Mutating a nanobody against a DnaA N-terminal domain

The target was a DnaA N-terminal domain-containing protein from Sporomusa: MAQIAAQSDLTLLWHQILQDLKKEMIKPLFDTWITNIVPIELNDSDLIVGTPKQFVKEWLEGRYNELLKDFVTKYTGKDLNIVYVNLDTALPIPEKSELRPLTQIEKLLRDFQGLTSEKQKKVIEFVEVLQTMD

The starting binder was a 120-residue nanobody: QVKLQQSGGGLVQPGGSLRLSCAASESISSINYMGWYRQAPGNQRELVATIYSGGYTQYADSVKGRFTISRDNAKNTVYLQMNNLEPGDTAVYYCNLVLFPTSNEAIQYWGQGTQVTVSS

This is the structural model for those sequences.
């Protein structure tokens, strides 16, 4: 029986990708960045996913796009583009007081991503120093 | 220009069921997001259920297990099956369809609203 890529198949595909991402990411990063992504659509050229915030979209585009494409290729056999949609601005959300505050990890990653490459290198060097203290 | 026509609301006793319909004037096969919202008197509009074009669904905690969102592209219609209704489900229900263009701005369509009243 041939398995057809229908709406239920996208949900199954996404579940498989999430399980692989759990293996590749530490738990706080996975819970912060990945858990709330929704699979919107899969077509012949694109996988469209929704992210809860703009900074999540930008972080995924800049840091994890190639890893996600590798897993998409693994399960579909196709080299699809991944399109990230910020749901916070694309959907009719009635109130803003319900917004989740950023965790410490989310703030750190956002601020790090906003640094120049030179400053990012200094941050990494400082973390290495701290890891050798005591 | 897509127009949405809602139907299926009404008065029902607690524990009863209703199915809301949201019929589109044009094909919904290209629509990326279909959602049901509700607004009770004195409250803000809240999201109840969503279905994305790929079939993924999400539900508010208050309706999970009782409500089911679905769509029929051949009929250009989105449904909300509401089972085991409670007085707290009393509200005007709105359907919303969103097209995500490749640019920054989504195109949204709203239904006119359907009153649901759950009362003994």
């Amino acid at each position: 029986m041939a398995q057809i890529a229908a709406q239920s198949d996208l949900t199954l595909l996404w579940h498989q990708i999430l399980q692989d991402l759990k293996k590749e990411m530490i738990k706080p990063l996975f819970d912060t960045w990945i858990t709330n992504i929704v699979p919107i659509e899969l077509n012949d050229s694109d996988l469209i996913v929704g992210t809860p915030k703009q900074f999540v979209k930008e972080w995924l585009e800049g840091r994890y796009n190639e890893l996600l494409k590798d897993f998409v290729t693994k399960y579909t056999g196709k080299d699809l583009n991944i399109v990230y949609v910020n749901l916070d601005t694309a959907l009719p959300i009635p109130e803003k007081s319900e917004l989740r505050p950023l965790t410490q990890i989310e703030k750190l990653l956002r601020d790090f991503q906003g640094l120049t490459s030179e400053k990012q290198k200094k941050v990494i060097e400082f973390v290495e120093v701290l890891q050798t203290m005591d | 220009q897509v127009k949405l026509q809602q139907s299926g609301g009404g008065l029902v006793q607690p524990g009863g069921s209703l199915r809301l319909s949201c019929a589109a004037s044009e094909s919904i096969s290209s629509i990326n997001y279909m959602g049901w919202y509700r607004q009770a008197p004195g409250n803000q509009r809240e999201l109840v259920a969503t279905i994305y074009s790929g079939g993924y669904t999400q539900y508010a905690d208050s309706v999970k297990g009782r409500f089911t969102i679905s769509r029929d592209n051949a009929k250009n219609t989105v449904y909300l099956q509401m089972n085991n209704l409670e007085p707290g489900d009393t509200a005007v229900y709105y359907c919303n369809l969103v097209l995500f263009p490749t640019s920054n701005e989504a195109i949204q369509y709203w239904g006119q609203g359907t009153q649901v009243t759950v009362s003994s």

The site included a target strand, V38 to E41, which met the nanobody's CDR1 and CDR2 loops. Beside it lay a nonpolar patch running from target V85 to P92, covered mainly by CDR3. All structures and binding effects here are model predictions, not experimental findings. Numbering is sequential along each chain rather than by an antibody scheme. Every mutation was made in the nanobody, and each variant was built on and compared with the incumbent, the best design so far.

1. The first variant changed Y to S at position 56, N to F at 96 and V to E at 98. These residues had touched target V38 and P39, P92, and L91, respectively. The result was a large predicted loss, with no reliable pose. Removing a ring and placing a charge beside a leucine may both have hurt.

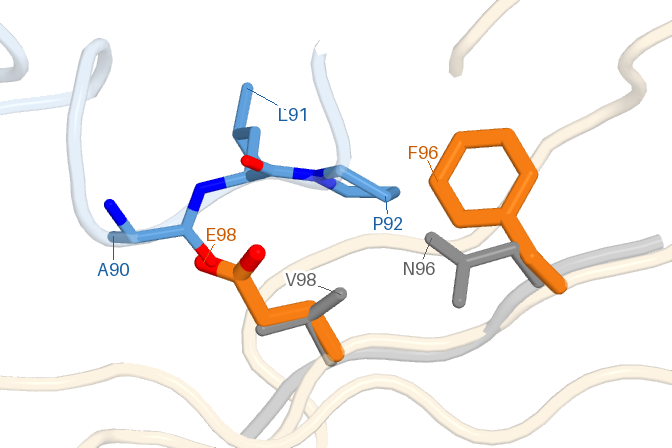
Positions 96 (N to F) and 98 (V to E) near target A90, L91 and P92, with old side chains gray, new ones orange and target residues blue. Throughout, dashed lines are the polar contacts of just the one model drawn; the text goes by what most predictions agree on, which may be fewer bonds.

2. Next came S to V at position 53, Y to D at 56 and F to L at 100. S53 had hydrogen-bonded to target E41 and the I40 backbone, Y56 lay on V38 and P39, and F100 covered I40 and the nonpolar patch. Predicted binding was far weaker, and no dependable pose emerged. Valine lacks serine's hydroxyl, and aspartate probably suited a nonpolar surface poorly.

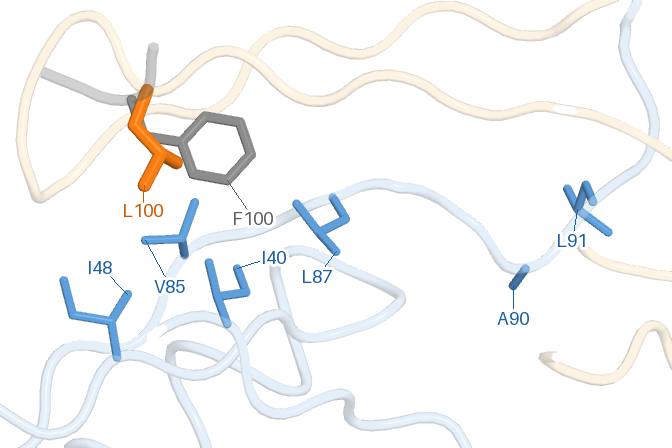
F to L at position 100, with target I40, V85, L87 and L91.

3. This variant combined G to F at position 55, Y to N at 56 and F to Y at 100. G55 had only grazed target Q7 and T11, while Y56 covered V38 and P39 and F100 the nonpolar patch. It was predicted to bind much worse and could not be placed confidently. All three variants so far had removed the ring at 56, a possible shared cause.

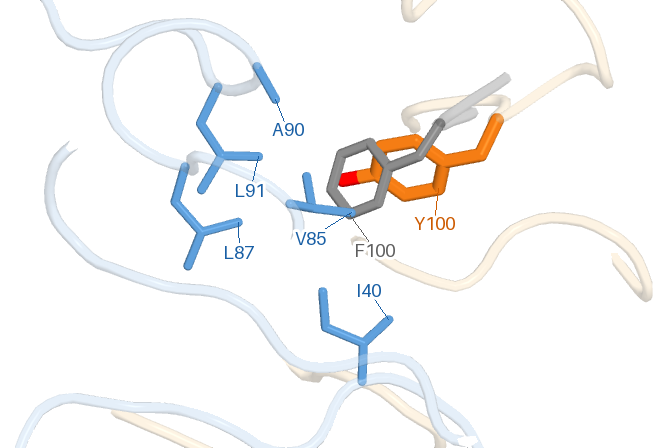
F to Y at position 100, with target I40, V85, L87 and L91.

4. The mutations were Y to I at position 33, Y to W at 56 and F to L at 100. Y33 had rested on target L91, Y56 on V38 and P39, and F100 on the nonpolar patch. A predicted gain made this the incumbent. In a shifted pose, W56 kept V38 and P39 and also reached the target helix at T11, W14 and H15. I33 touched L87 and L91, and L100 only L87. The hydrogen bonds from N32 to target E41 and from S53 to the I40 backbone disappeared, while Q108 gained one to the A90 backbone. Tryptophan's broader ring plausibly helped, although its effect was not isolated.

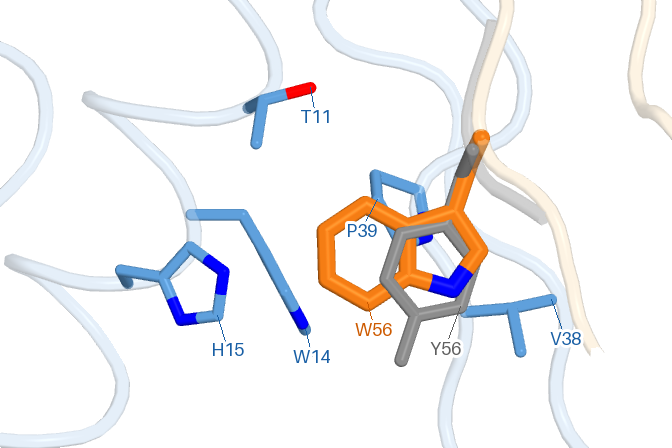
Y to W at position 56, with target T11, W14, H15, V38 and P39.

5. Two CDR2 aromatics were replaced, Y to I at position 52 and W to Q at 56. Y52 had packed against target V38 and I40, and W56 bridged helix and strand. The pair was predicted to diminish binding sharply, leaving the pose uncertain. The smaller side chains probably could not cover the same surface.

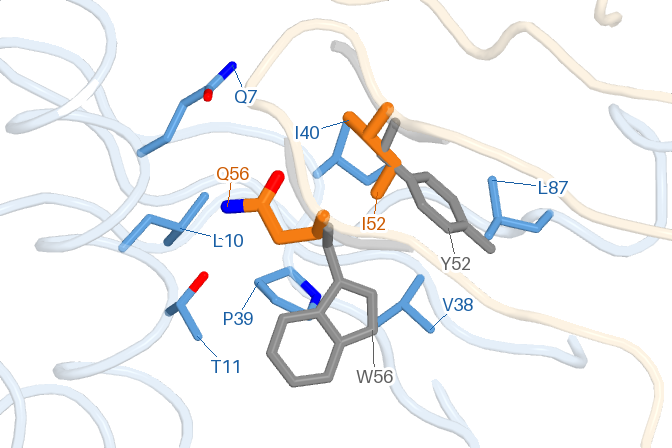
Positions 52 (Y to I) and 56 (W to Q) near target T11, V38, P39 and I40.

6. This variant carried S to R at position 53 and A to P at 106. S53 had hydrogen-bonded to target E41, and A106 touched A90. It was predicted to bind more tightly and became the incumbent. R53 packed along E41, formed a salt bridge with it and made a backbone hydrogen bond with I40. P106 stayed on A90. N32 regained its bond to target E41, while L100 left L87. Charge pairing was a likely benefit, but proline may also have helped by stiffening CDR3.

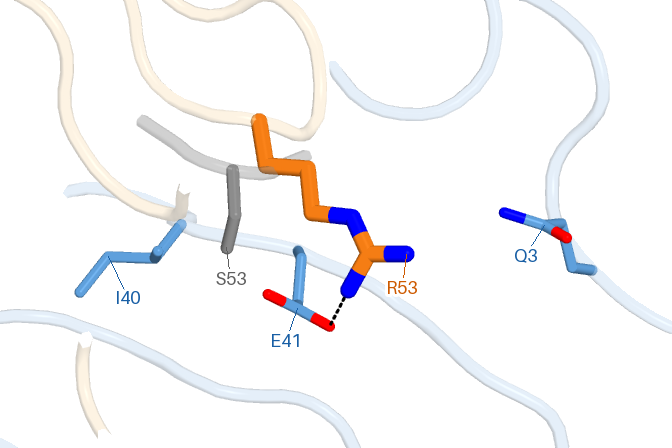
S to R at position 53, with target I40 and E41.

7. Here the changes were Y to V at position 52 and G to F at 54. Y52 had contacted target V38, I40 and L87, and G54 shared a backbone hydrogen bond with I40. The variant was predicted to bind worse. It adopted a different pose, with V52 touching only I40. F54 packed against target Q7, L10, P39 and I40, and its backbone bonded to Q7 instead. The added packing apparently did not repay what was lost.

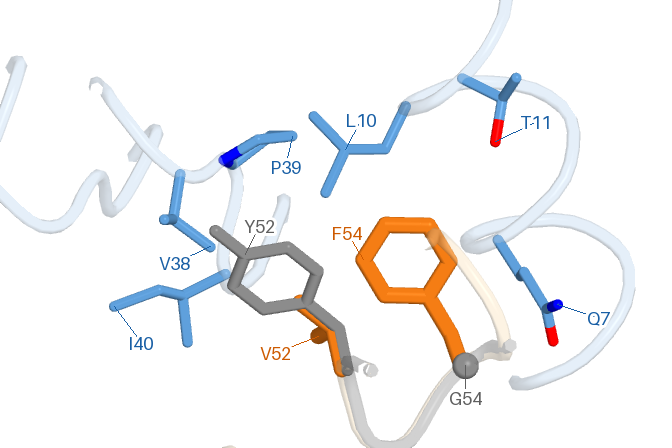
Positions 52 (Y to V) and 54 (G to F) near target Q7, L10, P39 and I40.

8. Leucine went into two places, W to L at position 56 and V to L at 98. W56 had spanned the target's helix and strand, whereas V98 now just brushed A90 and P92. A large predicted loss followed, without a trustworthy pose. This suggested that position 56 needed tryptophan's breadth as well as nonpolar character, though L98 may have contributed.

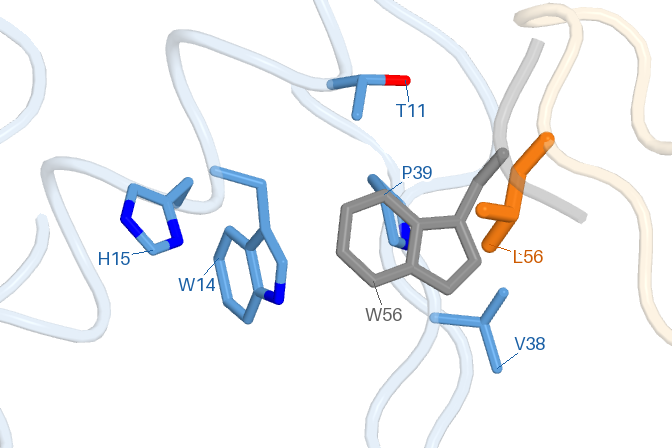
W to L at position 56, with target T11, W14, H15, V38 and P39.

9. A single mutation, G to N at position 54, altered a residue whose backbone bonded to target I40. It was predicted to bind far more weakly, and no clear pose was found. Glycine's flexibility and lack of a side chain may have been what let the two backbones meet comfortably.

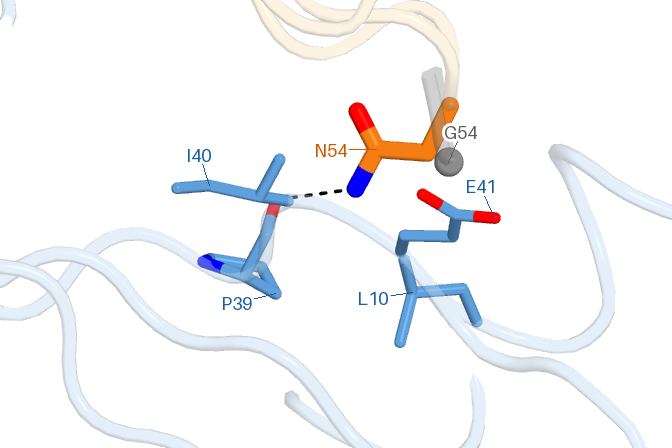
G to N at position 54, with target L10, P39, I40 and E41.

10. S to R at position 30 changed a CDR1 residue with no lasting target contact. Predicted binding was essentially unchanged, and the incumbent stayed. R30 found no steady partner either, so its charge presumably had little to act on.

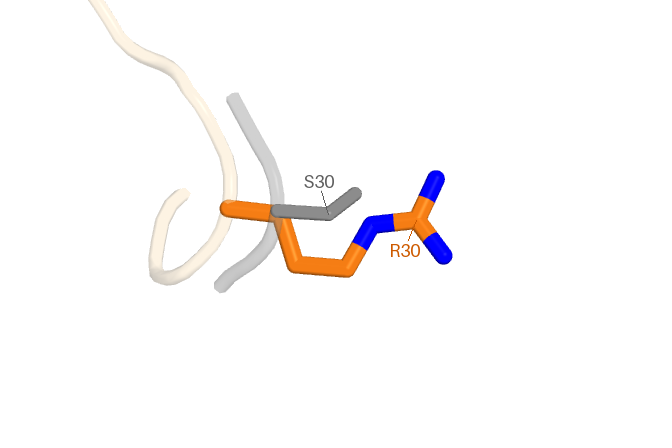
S to R at position 30, with no target residue near enough to show.

11. Q to N at position 108 shortened a CDR3 side chain lying against target P92. This was predicted to boost binding, and the variant became the incumbent. N108 still packed on P92. The shorter amide may have fitted more neatly, but the contacts did not explain the gain.

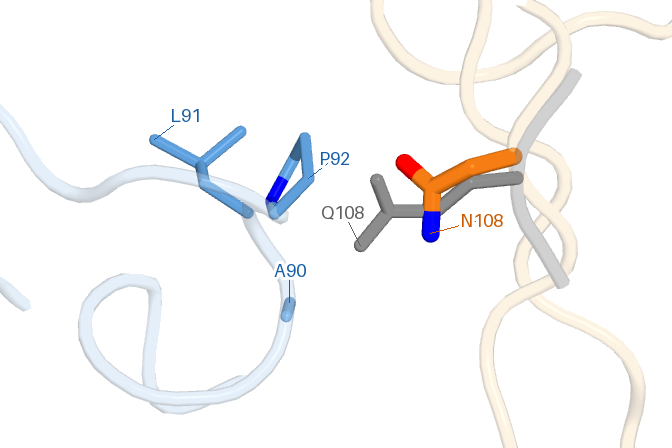
Q to N at position 108, with target A90, L91 and P92.

12. Three aromatics were introduced: S to F at position 29, W to Y at 56 and L to Y at 100. S29 had no steady contact, W56 bridged the target's helix and strand, and L100 by now touched V85. The variant was predicted to bind much worse. The pose shifted, F29 stayed unengaged and Y100 lay on target L87. Y56 kept V38 and P39 but lost T11, W14 and H15, again suggesting that reaching the helix mattered.

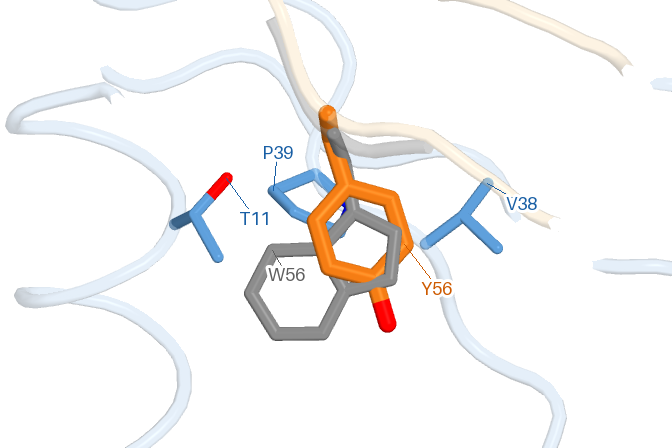
W to Y at position 56, with target T11, V38 and P39.

13. This variant paired N to Y at position 32 with N to R at 108. N32 had hydrogen-bonded to target E41, and N108 rested on P92. The outcome was a steep predicted loss, with the pose unresolved. Either bulky replacement could have crowded a spot that suited a small amide.

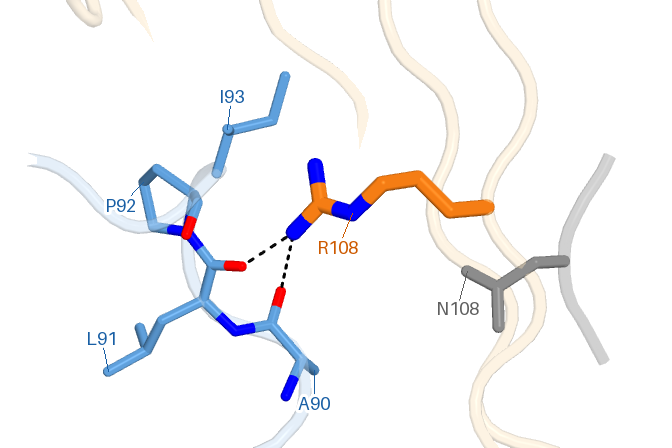
N to R at position 108, with target A90, L91, P92 and I93.

14. S to R at position 30 returned, alongside M to F at 34 and L to D at 99. None of the old residues had steady target contacts. The variant was predicted to bind about as well as the incumbent, which was kept. The new residues also stayed out of the interface.

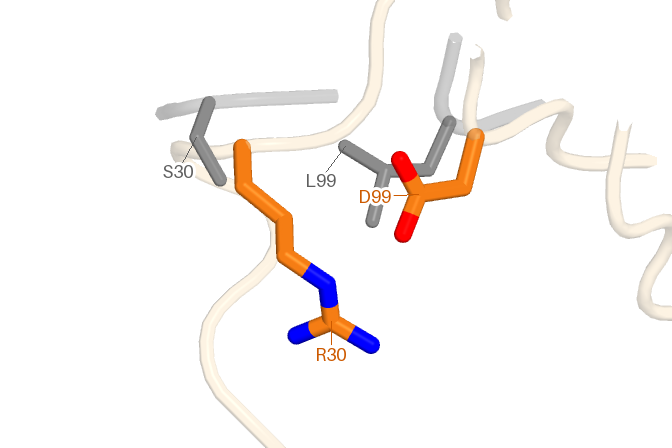
Positions 30 (S to R) and 99 (L to D), with no target residue near enough to show.

15. L to D at position 99 was then tried alone, at a CDR3 residue with no steady hold on the target. It was predicted to diminish binding. D99 made no lasting contact, but N32 lost its hydrogen bond to target E41, and I31 picked up target I48. The effect was probably indirect, and the contacts did not show why the previous variant had tolerated it.

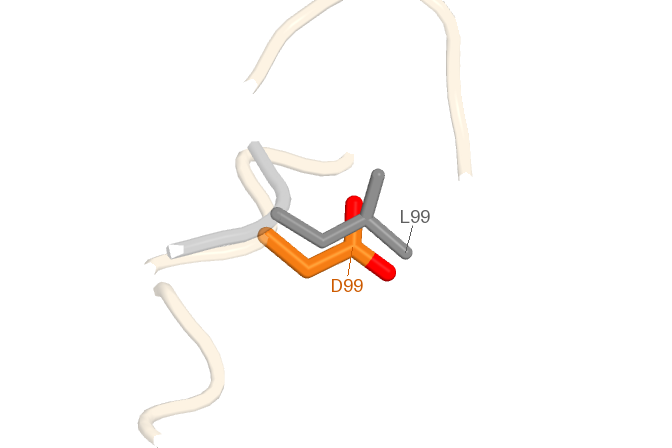
L to D at position 99, with no target residue near enough to show.

16. G to E at position 54 revisited the backbone link to target I40. Binding was predicted to be far weaker. E54 kept that link and packed against target L10 and E41, but R53 lost its own backbone bond to I40. Repulsion from E41 may have added to a more general cost of replacing this glycine.

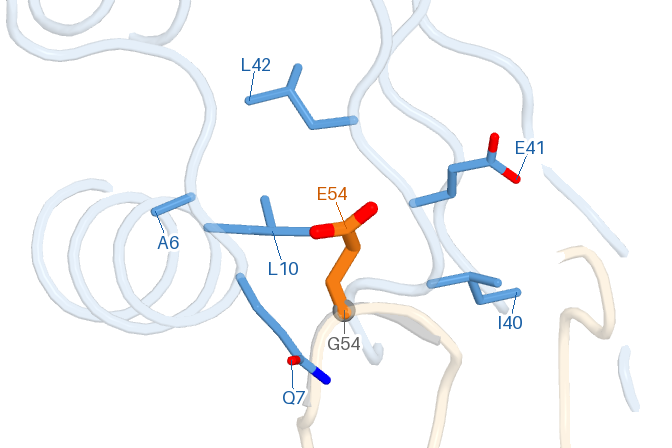
G to E at position 54, with target Q7, L10, I40 and E41.

17. In CDR1, the mutations were N to D at position 32 and I to Y at 33. N32 had bonded to target E41, and I33 packed against L91. They brought a large predicted loss and no convincing pose. Aspartate probably replaced a hydrogen-bond donor with a repelling charge, and the original tyrosine may no longer have fitted.

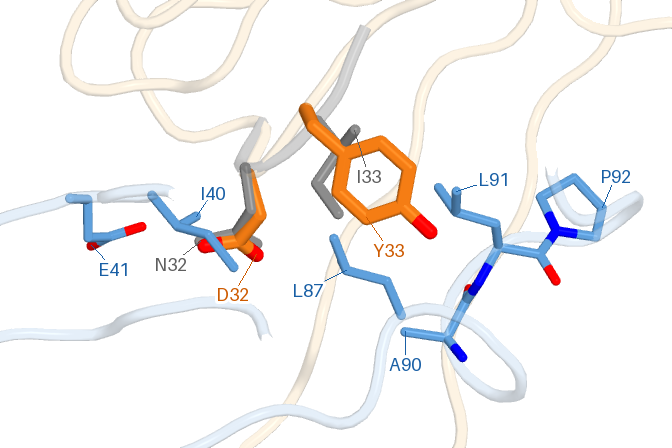
Positions 32 (N to D) and 33 (I to Y) near target I40, E41, L87 and L91.

The best design was variant 11, carrying I33, R53, W56, L100, P106 and N108. It was predicted to bind far better than the starting nanobody, with moderate confidence in the modelled interface.

Its sequence was: QVKLQQSGGGLVQPGGSLRLSCAASESISSINIMGWYRQAPGNQRELVATIYRGGWTQYADSVKGRFTISRDNAKNTVYLQMNNLEPGDTAVYYCNLVLLPTSNEPINYWGQGTQVTVSS

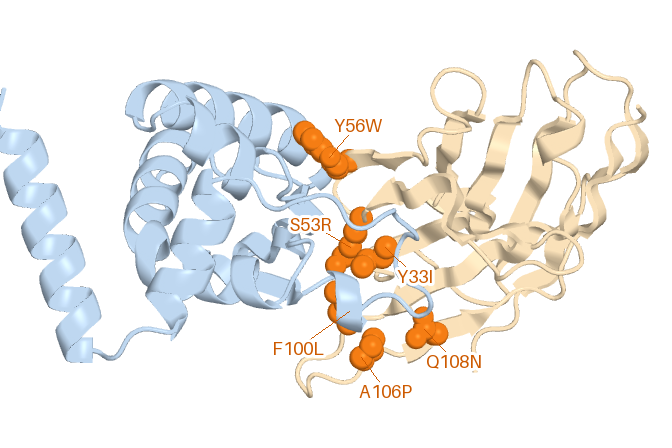
The final complex, with the target pale blue, the nanobody pale orange and mutated side chains as orange spheres.

The predictions favored a binder that gripped the target strand through CDR2. That meant tryptophan at 56 to bridge target V38 and P39 to the helix, tyrosine at 52 over V38 and I40, and glycine at 54 against the I40 backbone. Target E41 suited arginine at 53 and a neutral hydrogen-bond donor at 32. On the nonpolar patch, the favored design set compact side chains, I33, L100 and P106, against target L91, V85 and A90. Asparagine was preferred to glutamine at 108, beside target P92, which also met framework Y37 and W110.

The predictions argued against smaller residues at 52 or 56, replacing G54, acidic groups near target E41, and bulky residues at 32 or 108. Mutations outside the interface brought no predicted gain. Only the preferences at 54 and 108, and for leucine over aspartate at 99, rested on single mutations that changed the outcome; the other preferences were inferred from combinations.